# Antibody variants against a Bacteroidota nucleotidyltransferase domain protein

The antibody Fv in this series covered a largely helical surface of its target, a nucleotidyltransferase domain-containing protein from Bacteroidota. There, a phenylalanine and a tryptophan lay side by side, flanked by amide side chains in one direction and acidic ones in the other. Every structure and binding outcome described here came from computational prediction, not measurement.

Target sequence: MSFGLPESLTEKITSILQNHSEVEEALIYGSRAKGNYREGSDIDMVLKGEQLNETIRNQIFWEIDELNSPYTLDLSIYHQITSQELIQHIDRVGKSLYSPNKQADRI

Starting antibody: VH: EVQLVQSGAEVKKPGESLKISCKGSGYTPTIKQIGWVRQMPGKGLEWMGDINLSRSFITYSEKFKVQVTISADKSISTAYLQWSSLKASDTAMYYCARLKRFTLIDDEEFKDYWGQGTLVTVSS VL: DIVMTQTPLSLSVTPGQPASISCRSSQSLLNINGNTYLHWYLQKPGQSPQLLIYKASNRASGVPDRFSGSGSGTDFTLKISRVEAEDVGVYYCSQGHRLPLTFGQGTKVEIK

A model of the two together, with the target as the first chain:
Amino acid sequence: MSFGLPESLTEKITSILQNHSEVEEALIYGSRAKGNYREGSDIDMVLKGEQLNETIRNQIFWEIDELNSPYTLDLSIYHQITSQELIQHIDRVGKSLYSPNKQADRI
Amino acid sequence: EVQLVQSGAEVKKPGESLKISCKGSGYTPTIKQIGWVRQMPGKGLEWMGDINLSRSFITYSEKFKVQVTISADKSISTAYLQWSSLKASDTAMYYCARLKRFTLIDDEEFKDYWGQGTLVTVSS
Amino acid sequence: DIVMTQTPLSLSVTPGQPASISCRSSQSLLNINGNTYLHWYLQKPGQSPQLLIYKASNRASGVPDRFSGSGSGTDFTLKISRVEAEDVGVYYCSQGHRLPLTFGQGTKVEIK
């Protein structure tokens, strides 16, 4: 389990993200990144990518939501966050779930 | 047996407010997502938006974003579509639906559920 | 937005004859997972839409095998091998690949 999530779920989420070239990285933050989550904790996820917009974020949200997992997704775009506290939290504790550019660069 | 049951037909005047409902029943677990589709008289289908009942997360079609409000009451598995000030151009049939359209999972039944429709007539 | 274009918009068919409806999308509907998120609906007179075909070629539960879907990428076809009186109504293609969800204009099928 990564982030206290089933591997089957994280693999499905990664497959969804791969269909969106605008996503340069996806980070988990909050309790699941720190390891102090409870069983019912949200999945706090932030997307990085210069070409991301709210339409793409909403698309990804609904694709993940239609997986019908028991988890609640909180999905945001890093460059649209205005709260400095949240930015600093993500920068401090955020852990990569998905980073296709690093994988693509290896080839 | 899963059903989406909509509130009854409405006859309204321009400028009046309106809130129509769509209640899910027979679904286990509770219905978690509902979308709204407009059909103007003699016209095709237009997606208006979706709501996730568990988070109250809402996505609007840009066309409808400022024209309507989508909301829900999770405790009774009911979604709402709402106008603050109706126009004659809002005259249409409004369907709620639970659409499966994005899923990657082949082991789930690919099945839609549609409400019976709510006819809204706005005339002076 | 992905534009869905249906042809023809109206079709008058002799009972027992085949019918064919075309749908073209402005962008490919093929997902990286190999699925094509193109769906067909029938709206019979006075009824809600009902799903006929999902993911380009799969018949929904209870749909007769005289209905078939085909196509890939941007070009799709719904075929009815032998039109029956109960098949009258408006047929819509739709895409579930990208928000906003969009529908074709509809094809009205009538019996001569």

Residues are numbered sequentially along each chain, without an antibody numbering scheme. At the start, target W62 was surrounded by heavy-chain D50, N52, F57 and T59 from CDR-H2 and F102 from CDR-H3. The rest of CDR-H3 reached target I16 and E66 to N68, while the light chain covered target Q18, N19, N58 and Q59. Each design was built from and compared with the current lead, initially this antibody. Changes came in pairs, so explanations involving just one of them are inferences.

Design 1. With heavy-chain F102L and light-chain L99I, predicted affinity fell. The phenylalanine had rested against target Q59, W62, E63 and E66. The CDR-L3 leucine had touched target N58 and Q59, with a backbone hydrogen bond to the latter. The variant could not be placed reliably, but losing a broad aromatic face or moving a side-chain branch closer to the backbone may have loosened the fit.

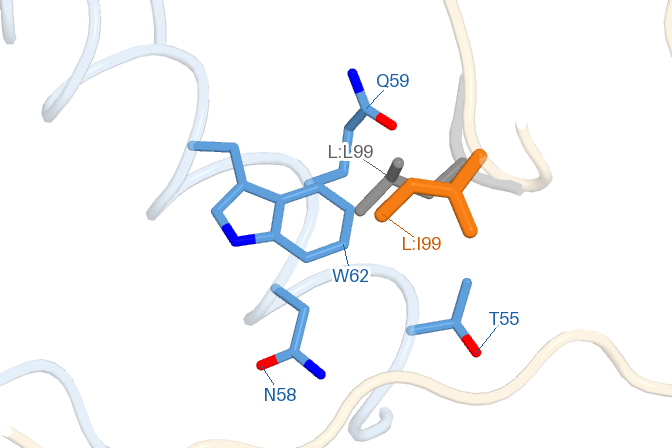
Light-chain L99I is shown beside target T55, N58, Q59 and W62, with the old side chain gray, the new one orange and target residues blue. The close-ups each come from a single predicted structure, whose polar contacts are dashed; the description keeps to bonds found in a majority of the models.

Design 2. Heavy-chain R55K and F57S, both in CDR-H2, made the modelled interaction much weaker. The arginine had lain against target F61 and T72, and the phenylalanine against target F61 and W62. The new contacts were uncertain. Lysine keeps arginine's charge but lacks its flat guanidinium group, and serine is small and polar, so the pair probably covered the target's rings poorly.

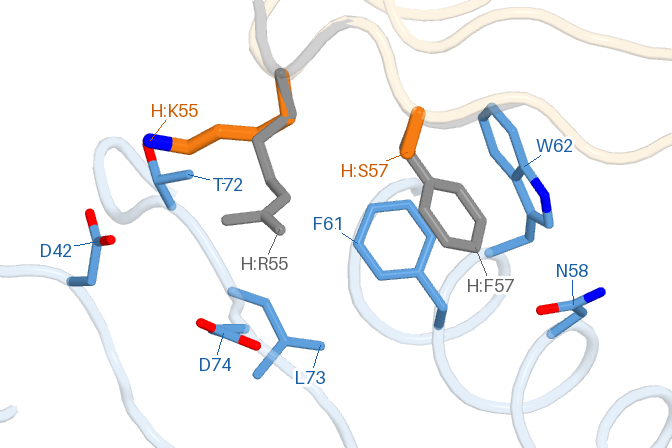
Heavy-chain R55K and F57S are laid onto the earlier design's pose near target F61, W62 and T72.

Design 3. The combination of heavy-chain T103R and light-chain R98L was expected to be a weaker binder. Heavy-chain position 103 kept its hydrogen bond to target E66, made through the backbone. Light-chain R98 had bonded to the backbone of target N19, whereas leucine, whose side chain cannot donate a hydrogen bond, only grazed target Q59. That loss may have outweighed new bonds from heavy-chain K32 to the target Y71 backbone and from heavy-chain R98 to target N68.

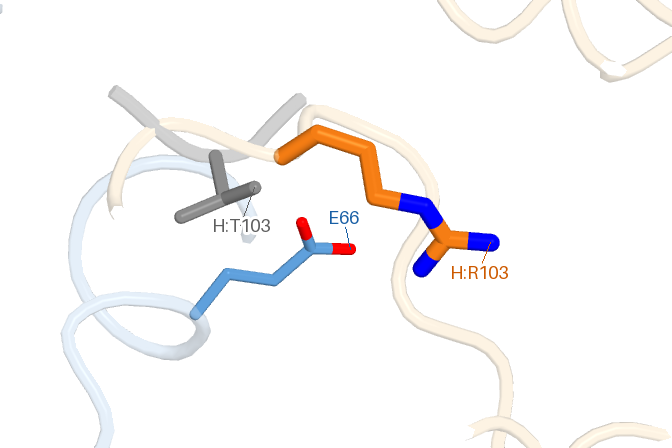
Heavy-chain T103R is shown next to target E66.

Design 4. Heavy-chain Q33T and L104Y lowered predicted affinity. The CDR-H1 glutamine had only brushed target W62 and E66, while the CDR-H3 leucine had made a hydrophobic contact with target I16. Tyrosine may have been too bulky there, but without a dependable model of the complex the cause remained open.

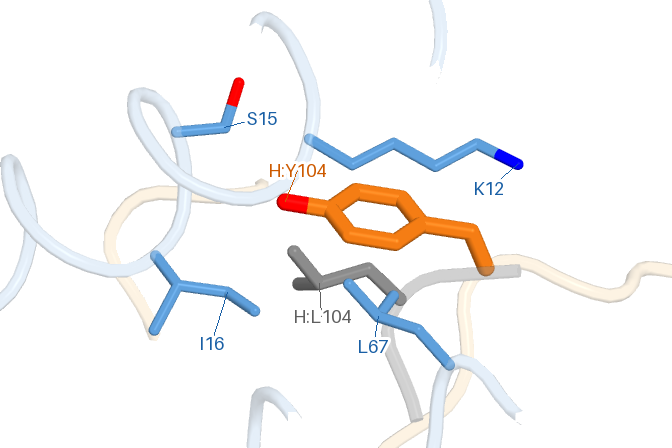
Heavy-chain L104Y is laid onto the earlier design's pose beside target K12, S15, I16 and L67.

Design 5. With heavy-chain Q33Y and R101P, the modelled interaction got stronger, and this design became the current lead. Both old side chains had made only marginal contact. The tyrosine now lay against target W62 and hydrogen-bonded to target D65, and the proline also met W62. Heavy-chain L104 gained contact with target L67, although heavy-chain N52 and F57 lost target W62, and heavy-chain R55 lost target T72. The two new rings plausibly gave the tryptophan a better nonpolar seat, and proline may also have stiffened CDR-H3.

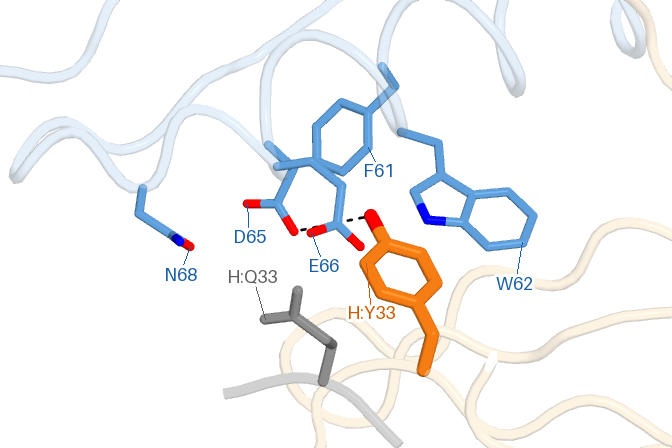
Heavy-chain Q33Y is shown with target F61, W62, D65, E66 and N68.

Design 6. Heavy-chain Y33L and light-chain I32H left predicted affinity about the same, and neither was carried forward. Leucine kept the contact with target W62 but gave up the bond to D65. In CDR-L1, histidine preserved isoleucine's contacts with target Q18 and N19 and added a hydrogen bond to Q18. Heavy-chain F57 also reached target R57. The gains and loss may have cancelled, or each may have mattered little.

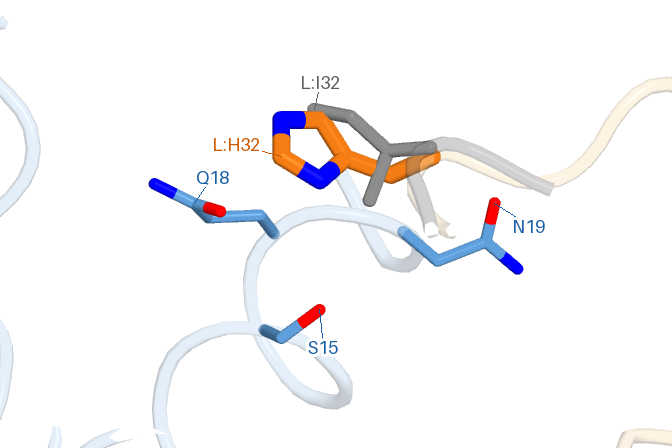
Light-chain I32H is shown beside target S15, Q18 and N19.

Design 7. After heavy-chain D50I and light-chain L99S, predicted affinity fell sharply. Both original residues had touched target W62, and the leucine had also contacted and backbone-bonded to target Q59. No trustworthy placement emerged. Serine probably removed useful nonpolar surface, while the branched isoleucine may have fitted badly in the aspartate's space.

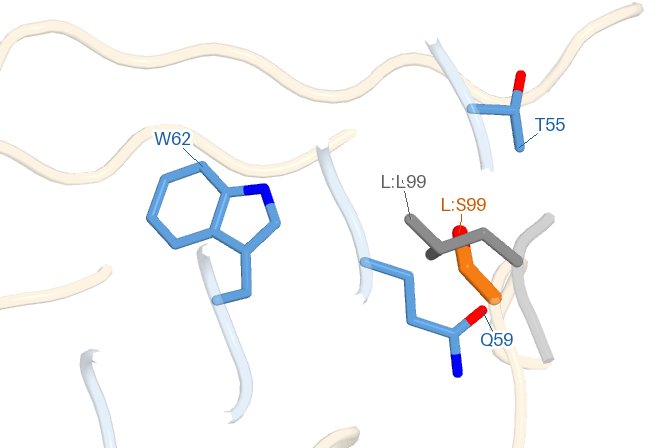
Light-chain L99S is shown with target T55, Q59 and W62.

Design 8. Heavy-chain D50H with F57Q was expected to be a much weaker binder. Histidine still touched target W62, but glutamine reached only target F61, where phenylalanine had spanned N58 and F61. Heavy-chain L104 also lost target I16 and L67. A polar amide may have been a poor partner for target F61, or the larger histidine may have disturbed the fit around W62.

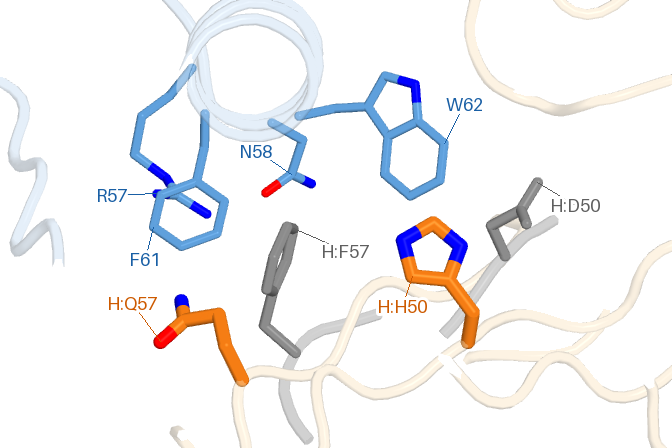
Heavy-chain F57Q and D50H are shown near target R57, N58, F61 and W62.

Design 9. Heavy-chain K100N and F102W raised predicted affinity, and both passed into the current lead. The lysine had scarcely reached target E66, and the asparagine made no consistent target contact. Tryptophan met target Q59, W62 and E63 just as phenylalanine had, but its larger ring probably covered them more fully. Heavy-chain K32 gained contact with target D65. Heavy-chain L104 again lost target I16 and L67, suggesting that this loss alone did not explain design 8.

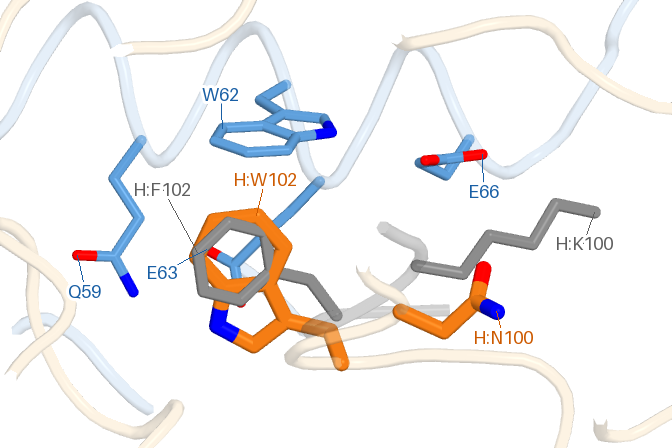
Heavy-chain F102W and K100N are shown with target Q59, W62, E63 and E66.

Design 10. With heavy-chain Y33Q and F57I, the modelled interaction grew stronger, making this the current lead. Glutamine, the starting residue, touched target W62 but lacked tyrosine's contacts with D65 and E66. Isoleucine kept phenylalanine's contacts with target N58 and F61. New hydrogen bonds reached target N58 from heavy-chain T59 and the heavy-chain I58 backbone, and light-chain L99 met target T55. The smaller hydrophobic side chain may have let CDR-H2 settle closer. As in design 6, the tyrosine's hydrogen bond appeared dispensable.

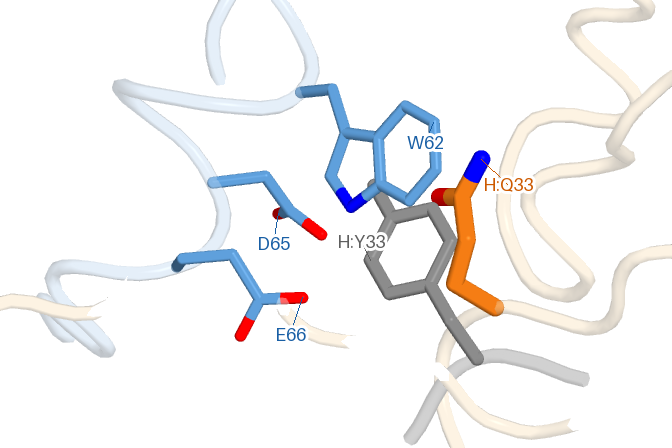
Heavy-chain Y33Q is shown beside target W62, D65 and E66.

Design 11. Heavy-chain K32H and P101F weakened the modelled interaction. The CDR-H1 lysine had formed a salt bridge with target D65 and hydrogen bonds to the D65 backbone and target N68. Histidine, shorter and mostly uncharged, only skimmed D65. Phenylalanine, despite its size, did not retain proline's contact with target W62. Either loss could account for the result.

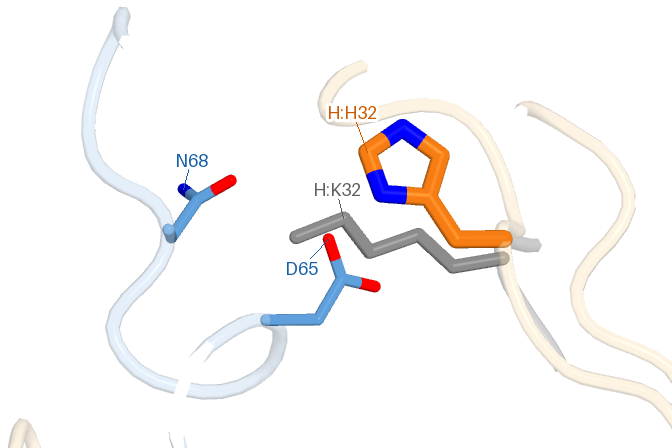
Heavy-chain K32H is shown with target D65 and N68.

Design 12. Heavy-chain N100H and light-chain R98N brought a large fall in predicted affinity. In the current lead, heavy-chain N100 rested against target E66, and light-chain R98 bonded to the target N19 backbone. The variant's binding geometry was unresolved, but asparagine was plausibly too short to replace arginine, and histidine may have crowded CDR-H3.

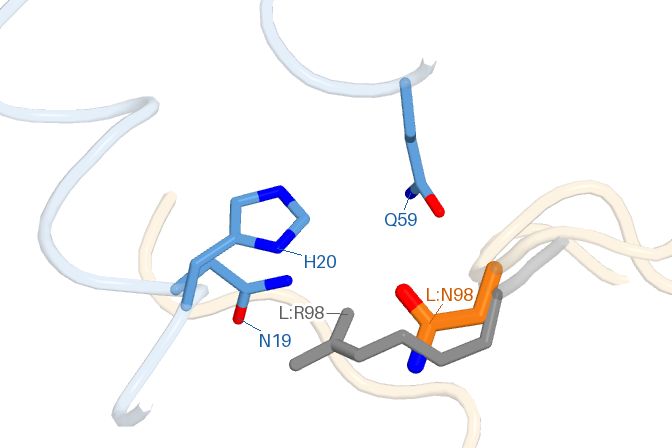
Light-chain R98N is laid onto the earlier design's pose near target N19, H20 and Q59.

Design 13. The variant carrying light-chain H97Y and R98L was expected to be a far weaker binder. These CDR-L3 neighbours had linked two parts of the target, through histidine's backbone bond to Q59 and arginine's bond to the N19 backbone. Their replacements could not be located with confidence. Leucine presumably forfeited the N19 bond, as in design 3, and tyrosine may have displaced the loop.

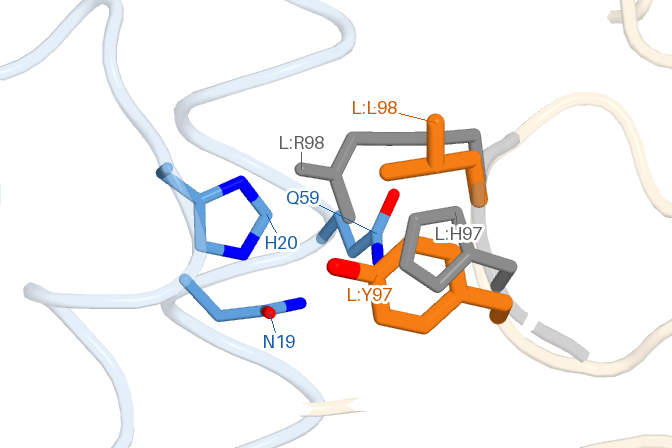
Light-chain R98L and H97Y are laid onto the earlier design's pose beside target N19, H20 and Q59.

Design 14. With heavy-chain Q33L and light-chain N31Y, the modelled interaction got much weaker. The two positions still touched target W62 and N19, respectively, but the antibody shifted. Heavy-chain T59 lost its packing against target N58, and heavy-chain P101 left target W62, which heavy-chain N52 now met. Because the same leucine had been tolerated in design 6, the bulky CDR-L1 tyrosine was the likelier cause, though the background differed.

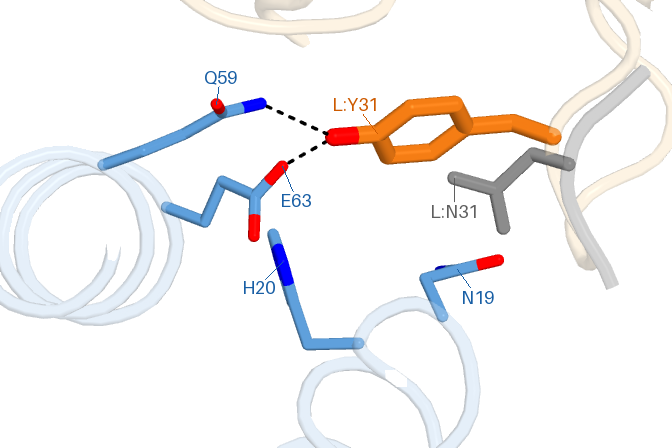
Light-chain N31Y is shown with target N19, H20, Q59 and E63.

Design 15. Following heavy-chain W102R and light-chain N31R, predicted affinity fell. The heavy-chain arginine kept target W62 and E63 but lost Q59. The light-chain arginine kept target N19 and added a salt bridge to E63. An exposed ion pair competes with water, and this one may not have repaid the loss of the tryptophan ring.

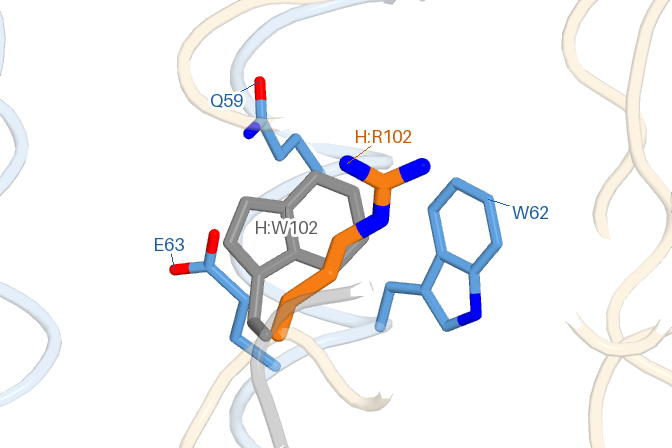
Heavy-chain W102R is shown beside target Q59, W62 and E63.

Design 10 was the best overall, with a confidently modelled interface and far higher predicted affinity than the start. It differed from the starting antibody by heavy-chain F57I, K100N, R101P and F102W.

Final antibody: VH: EVQLVQSGAEVKKPGESLKISCKGSGYTPTIKQIGWVRQMPGKGLEWMGDINLSRSIITYSEKFKVQVTISADKSISTAYLQWSSLKASDTAMYYCARLNPWTLIDDEEFKDYWGQGTLVTVSS VL: DIVMTQTPLSLSVTPGQPASISCRSSQSLLNINGNTYLHWYLQKPGQSPQLLIYKASNRASGVPDRFSGSGSGTDFTLKISRVEAEDVGVYYCSQGHRLPLTFGQGTKVEIK

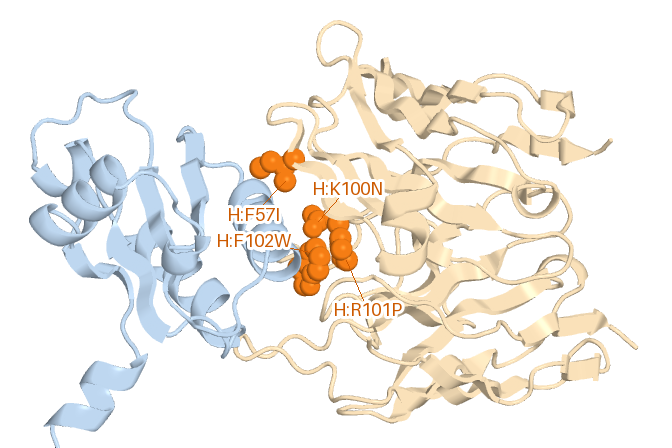
The whole final complex is shown with the target pale blue, the antibody pale orange and the side chains that differ from the start as orange spheres.

Taken together, the predictions favored close cover of target W62 and its helical neighbours. On the heavy chain, that meant a large aromatic at 102, proline at 101 and a compact hydrophobic residue at 57, with I58 and T59 bonding to target N58. The target's acidic edge was met by heavy-chain K32 at D65 and by heavy-chain R98 and N100 at E66. Heavy-chain position 33 accepted several side chains that touched target W62. On the light chain, the predictions favored a long hydrogen-bond donor, arginine, at 98, leucine at 99 and a small amide at 31, with the CDR-L3 backbone bonded to target Q59. Although no change was tested alone, they argued against polar residues at heavy-chain 57, nonaromatic ones at heavy-chain 102, bulky ones at light-chain 31, and replacing heavy-chain D50 or light-chain R98 or L99.